Interviewer: What is the target, and where do we begin?

Designer: The target is a bacterial RidA family protein. The binder is a 68-residue minibinder built from three helices. No experiment stands behind any of this: the structures and the rankings alike are computed.

Interviewer: Here are the two sequences.

Target: MPEFPPAFNAPIASAGGWLAVSGQLAMQGGHLIEGGIGPETERVIDNIEQLLESEGARLQHVVKINVYLADLDDYAVMNETMARRFGAHRPARTTIGAQLVRGARVEMEVWAYTGSLG
Starting binder: MLSEEEKREYRERGEALVRELVEKLENGENSRELRRALVMAKWALDEFFEGVDEIDEIVDSIFERLRR

In silico complex, binder last:
């Protein structure tokens, strides 16, 4: 494989069947996308999904989600987006308000468990 | 701190690596090692540069294909 220096932190880490996903923002192409909380939540979930897939996992393996909102008035739209993306799967969740880096509206980090993937 | 030329070289190498990894995945080499390398390269580019939208689109596309 060609050598490529890694970023200063890992986007995902694994240990003992667990995956820890770094807090994801609605980043694409090195910048936050526009479009408001709905599209931004979608992109955050897309980014999380890609990281899980790199380890052979899927959204249904997510056990816990921490959601950080810059404006808690965005809760309902964020929640509707998450419900659609996760389908019948219902991970544990914490949602709080916080000042976010880069002026983001939403950030999510997840823990997924893969120990039963046989 | 990297010079502007060093940043350009880093970006070019990163973009080339992403394209190489995507090509291998398109050709059926769907290993965890390749997927991990791809997300790491994408992560690094997104952290340091703006305007890498084409790279993210290519990565989005290959993961959608692999997902079936």

Interviewer: How does the starting design sit?

Designer: Helix 2 does most of the work in the model. Its R35 H-bonds to the backbone of the target's E53, and R36 forms a salt bridge with the target's E55. Further along, M40 and W43 pack on P11, while A44 and L45 pack on F4. D46 reaches the backbone of G30. Helix 1 adds Y10, against F4 and P5. Helix 3 adds D60, paired with R43, and R67, paired with E49 and E53.

Interviewer: Round 1 swaps two helix 2 residues, R35Q and D46P. What happens?

Designer: The pair ranks far lower, so the start remains the running best. Q35 still packs on the target's S54 but loses the H-bond to E53's backbone. P46 only grazes G30, and its H-bond goes too, probably because P has no polar side chain to offer. The two losses arrive together, so neither can be blamed alone.

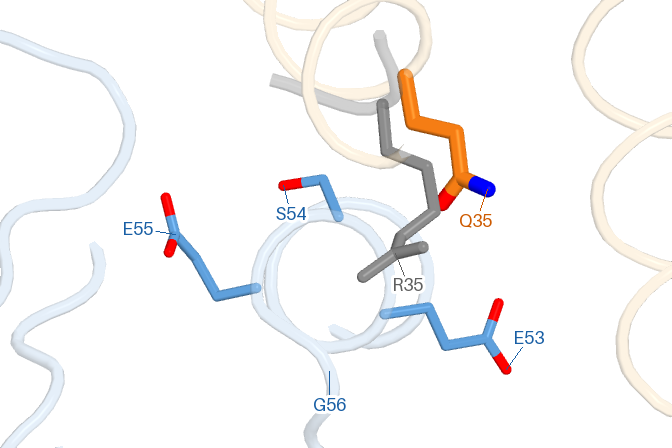
R35Q beside the target's E53, S54, E55 and G56, with the old side chain gray, the new one orange and the target blue. In every panel, a dashed line is a polar contact in that particular model; some don't hold up in repeat predictions, and the text doesn't count them.

Interviewer: Round 2 moves to helix 3, with D56S and S61A.

Designer: This one ranks higher and becomes the running best. D56 packs on the target's Q28 and G29 and H-bonds to G29's backbone; S56 keeps only the Q28 packing. Position 61 has no steady target contact before or after. On contacts alone the design seems to lose something, so they don't explain the gain.

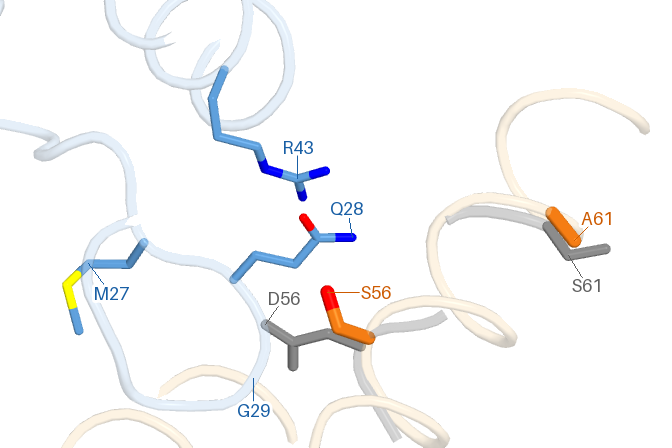
D56S and S61A, with the target's M27, Q28, G29 and R43.

Interviewer: Round 3 has four swaps: L2P, R13H, R35N and R67M.

Designer: Together they rank far lower, and the running best stays. The model no longer places this binder with confidence, so there are no new contacts to read. What was at stake is clearer: R35's H-bond to E53's backbone, and R67's salt bridges to E49 and E53. M is uncharged and can't form those bridges, which may contribute, but four swaps at once hide the cause.

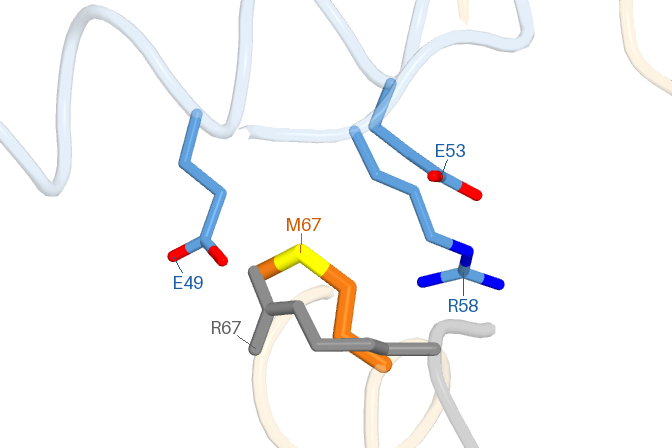
R67M near the target's E49, E53 and R58.

Interviewer: Round 4 is Y10R in helix 1 with F48I in helix 2.

Designer: Far lower again, with no change to the running best. Y10 packs on the target's P2, F4 and P5, and F48 also packs on P5. Neither replacement holds a steady contact. A likely reason is that charged R suits this greasy patch less well than aromatic Y, though I48 loses its contact as well.

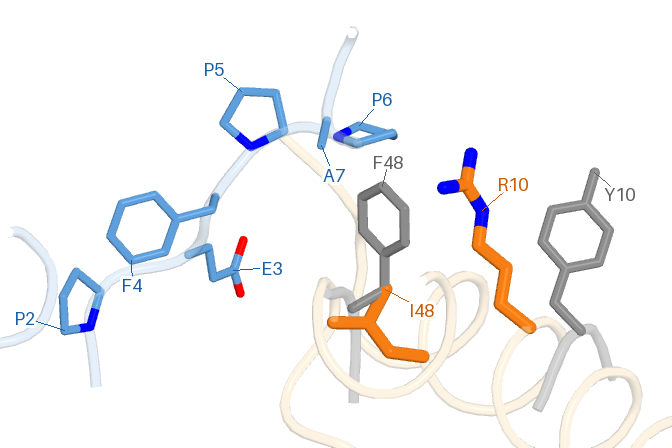
Y10R and F48I, facing the target's P2, E3, F4, P5, P6 and A7.

Interviewer: And round 5, L17Q with R67E?

Designer: It ranks far lower, and the running best holds. Once more the model gives no trustworthy placement. Beforehand, L17 only brushes the target's M1, while R67 bridges to E49 and E53. E67 would set a negative charge near two others, so repulsion is a plausible inference, though L17Q is not ruled out.

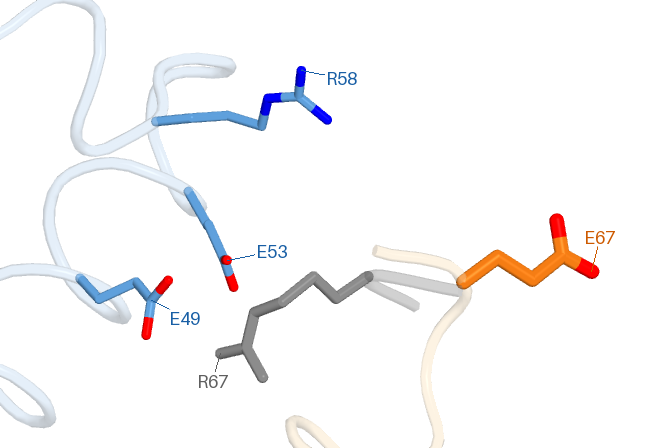
R67E near the target's E49, E53 and R58.

Interviewer: Round 6 pairs L2M, near the start of the chain, with D46E in helix 2.

Designer: The design ranks higher and is the new running best. Position 2 touches nothing steadily either way. D46 packs on G30 and H-bonds to its backbone; E46 packs on both G29 and G30 and H-bonds to G29's backbone instead. E has the same charge on a longer side chain, which may help it span both glycines. K42 also gains an H-bond to the target's Q50, while G51 loses its backbone H-bond with G29.

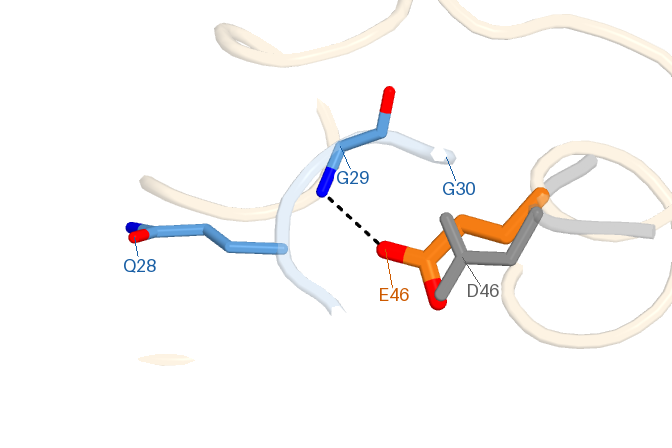
D46E beside the target's Q28, G29 and G30.

Interviewer: Round 7 tries R32K and R35F, both in helix 2.

Designer: It ranks lower, so the running best is unchanged. K32 gives up R32's salt bridge with E55, though it still packs there and H-bonds to the backbone. F35 keeps its packing on S54 but loses the H-bonds to the backbone of E53 and S54, as expected of a side chain with no polar group. The two effects can't be separated.

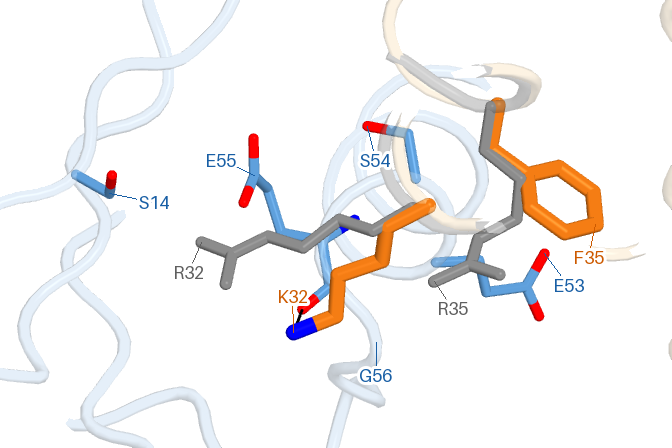
R32K and R35F around the target's S14, E53, S54, E55 and G56.

Interviewer: Round 8 stays in that helix, with R35Y and R36K.

Designer: This ranks far lower, and the running best stands. K36 keeps the salt bridge with E55 and even adds packing on S54. Y35 merely skims S54, and R35's backbone H-bonds are gone. The visible loss is therefore at 35, perhaps because Y lacks R's positive charge, but the pair was only tested together.

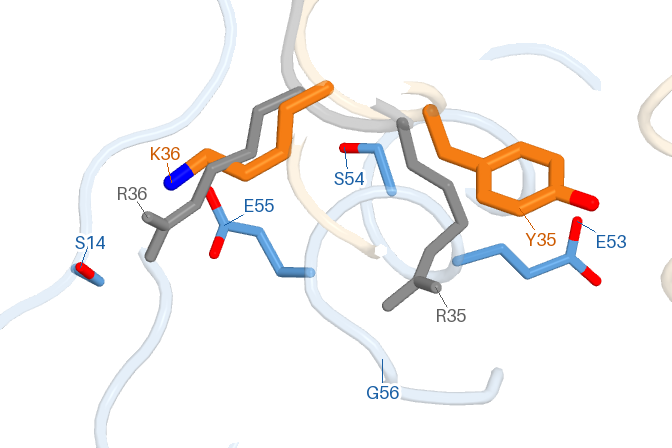
R35Y and R36K near the target's S14, E53, S54, E55 and G56.

Interviewer: In round 9, R36Y comes with E50Y, which sits in the loop after helix 2.

Designer: The result ranks lower and is not carried forward. Y36 leaves E55 and packs on the target's I12, so the salt bridge disappears, as it must without a charged side chain. Y50 trades packing on G30 for packing on H31. Either change could matter.

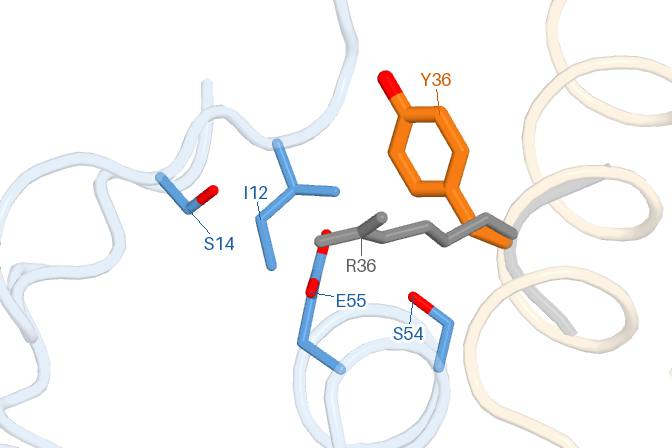
R36Y, with the target's I12, S14, S54 and E55.

Interviewer: Round 10 has L17Y in helix 1, plus A41V, W43Y and F48L in helix 2.

Designer: It ranks about level, so the running best stays in place. Y43 still packs on P11 but loses W43's H-bond to N9's backbone. V41 now packs on F4, and L48 on P5, while Y17 keeps L17's contacts with M1 and P2. Perhaps the added nonpolar packing offsets the lost H-bond.

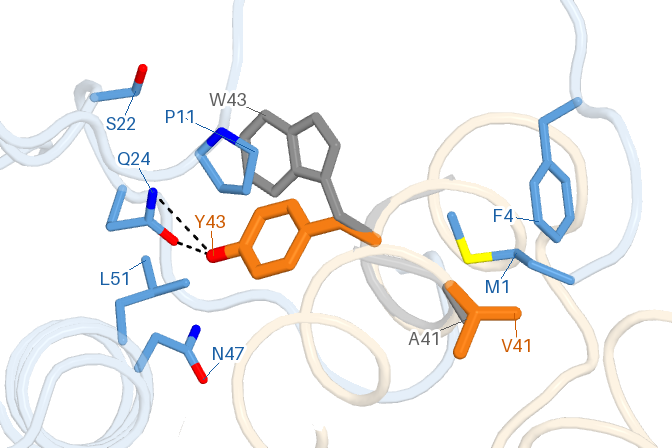
W43Y and A41V among the target's M1, F4, P11, S22, Q24, N47 and L51.

Interviewer: Round 11 is K7L, R36V, F48A and V59T, spread over all three helices.

Designer: These four rank higher together and make a new running best. Only position 36 changes its contacts: V36 packs on S54 and E55 but drops the salt bridge with E55. Positions 7 and 48 have no steady contact before or after, and 59 just grazes Q50 throughout. The contacts don't account for the gain, and no single swap can claim it.

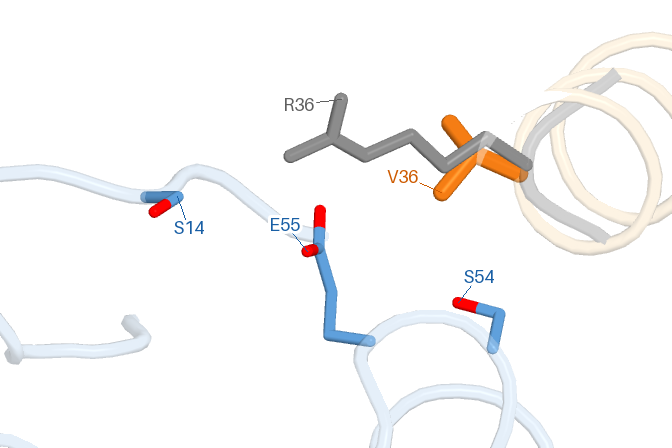
R36V beside the target's S14, S54 and E55.

Interviewer: Round 12 brings G14L in helix 1, with R32K, R35H and L45F in helix 2.

Designer: Far lower, and the running best remains. The model loses confidence in where the binder sits, so the new side chains can't be read. The swaps disturb R32's salt bridge with E55, R35's backbone H-bonds and L45's packing on F4. G14L and L45F both add bulk, which may crowd the fit, but nothing here isolates a cause.

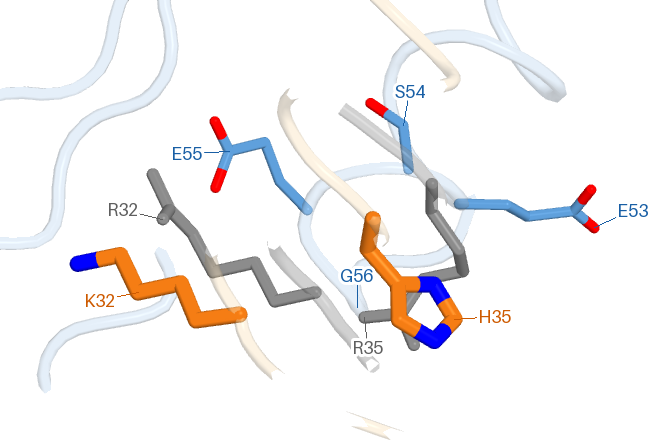
R35H and R32K laid onto the earlier design's pose, near the target's E53, S54, E55 and G56.

Interviewer: Round 13 swaps K42G and E46Q in helix 2, and E57S and D60R in helix 3.

Designer: This set ranks far lower too, with no confident placement, and the running best is kept. Before the swaps, K42 and D60 both H-bond to Q50, D60 also bridges to R43, and E46 holds the two glycines. R60 would put positive charge near the target's R43, a likely source of repulsion. Still, four swaps share the result.

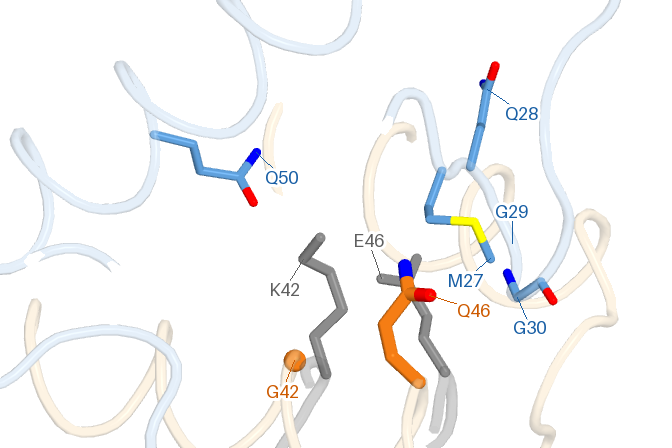
E46Q and K42G laid onto the earlier design's pose, near the target's M27, Q28, G29, G30 and Q50.

Interviewer: Round 14 is R35N with E47D.

Designer: It ranks lower, leaving the running best alone. D47 packs on the target's A7 just as E47 does. N35 still packs on S54 but loses the H-bonds to the backbone of E53 and S54, perhaps because N is shorter than R. That points toward 35, without proving it.

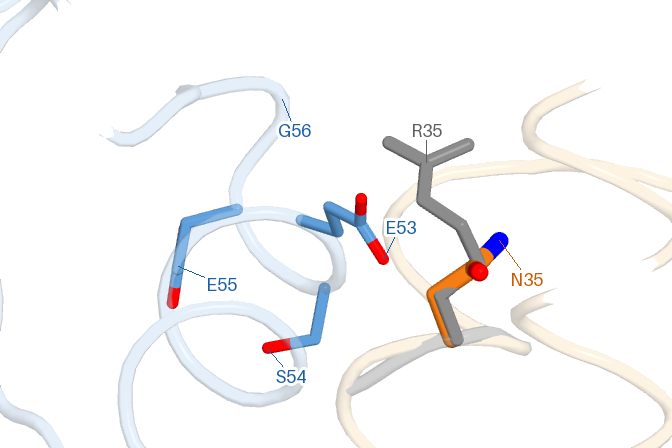
R35N near the target's E53, S54, E55 and G56.

Interviewer: Round 15 includes two returns to starting residues, V36R and E46D, along with R13E and S31T.

Designer: The combination ranks lower, and the running best keeps V36 and E46. R36 regains its salt bridge with E55, yet that doesn't rescue the design. D46 falls back to G30 alone, in keeping with its shorter side chain. The H-bonds from K42 to Q50 and from S56 to R43 vanish as well. Positions 13 and 31 show no real change.

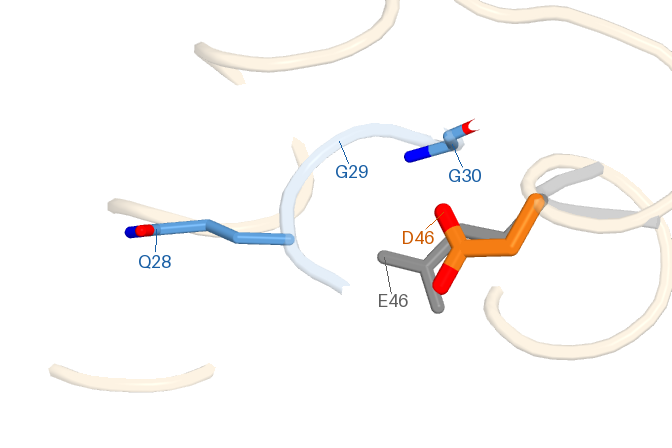
E46D beside the target's Q28, G29 and G30.

Interviewer: Round 16 has R32K, V36L and W43L in helix 2, and V52H in the loop after it.

Designer: They rank far lower together, so the running best holds. L43 still packs on P11 but can't make W43's H-bond to N9's backbone, having no polar group. K32 keeps the salt bridge with E55, L36 touches only S54, and H52 retains its contacts with G29. Elsewhere, Y10 loses its packing on F4. The blame can't be divided.

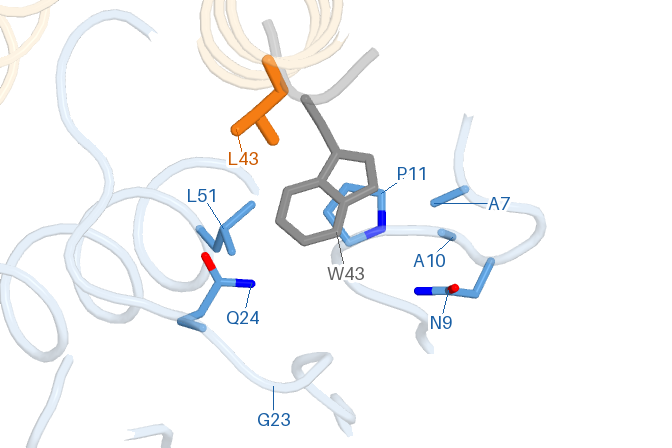
W43L, with the target's A7, N9, A10, P11, G23, Q24 and L51.

Interviewer: Round 17 puts Y10E in helix 1, R32E and A44E in helix 2, and E57I in helix 3.

Designer: It ranks lower, and the running best is retained. E10 and E44 lose all steady contact, where Y10 packs on F4 and P5 and A44 on F4 and P6. E32 now sits near the target's E55, so like charges probably repel. I57 loses only a slight touch on Q28.

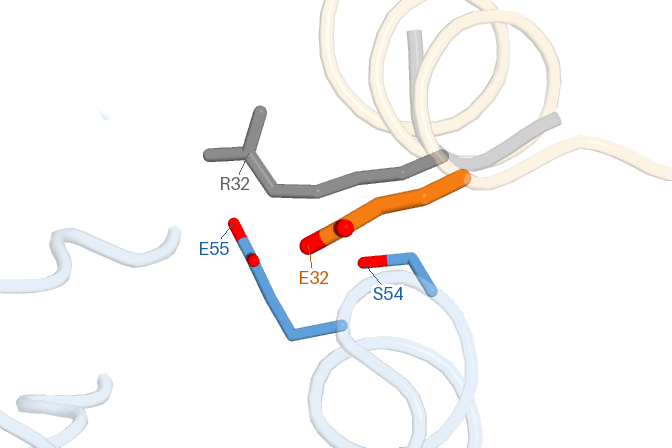
R32E facing the target's S54 and E55.

Interviewer: So which design comes out on top?

Designer: The one from round 11. It ranks far higher than the start and carries L2M, K7L, R36V, D46E, F48A, D56S, V59T and S61A.

Final binder: MMSEEELREYRERGEALVRELVEKLENGENSRELRVALVMAKWALEEAFEGVDEISEITDAIFERLRR

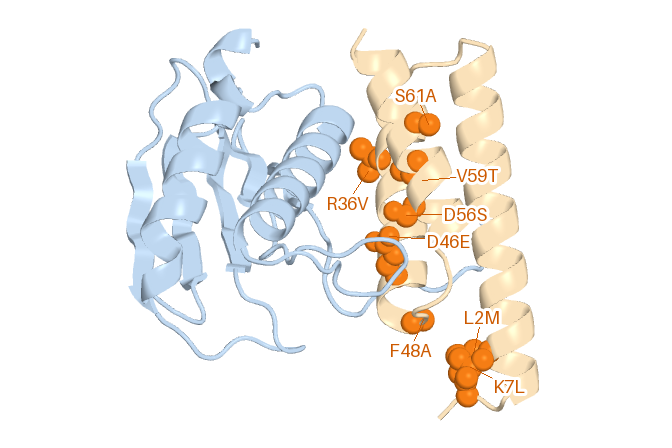
The whole final complex, target pale blue and binder pale orange, with side chains that differ from the start as orange spheres.

Interviewer: What does this target want from a binder?

Designer: The predictions favor R at 35, reaching the backbone of E53 and S54. Q, N, F, Y and H all rank lower there, though always with partners. They favor positive charge at 32 and 67, facing E55 and the E49/E53 pair; even K at 32 never ranks higher, and E at either position comes with a drop.

Near F4, P5 and P6, they favor aromatic Y at 10 and small, nonpolar A at 44, and charge is best avoided at both. At 43, facing P11, W or Y looks safer than L. At 46, E does better than D in both directions, though with other swaps alongside. D60 suits R43, but it is tested only within a group.

Position 36 is the caution. V ranks higher without the salt bridge, so counting contacts isn't enough, and its partners may share the credit. Whether any of these designs really binds is still unknown.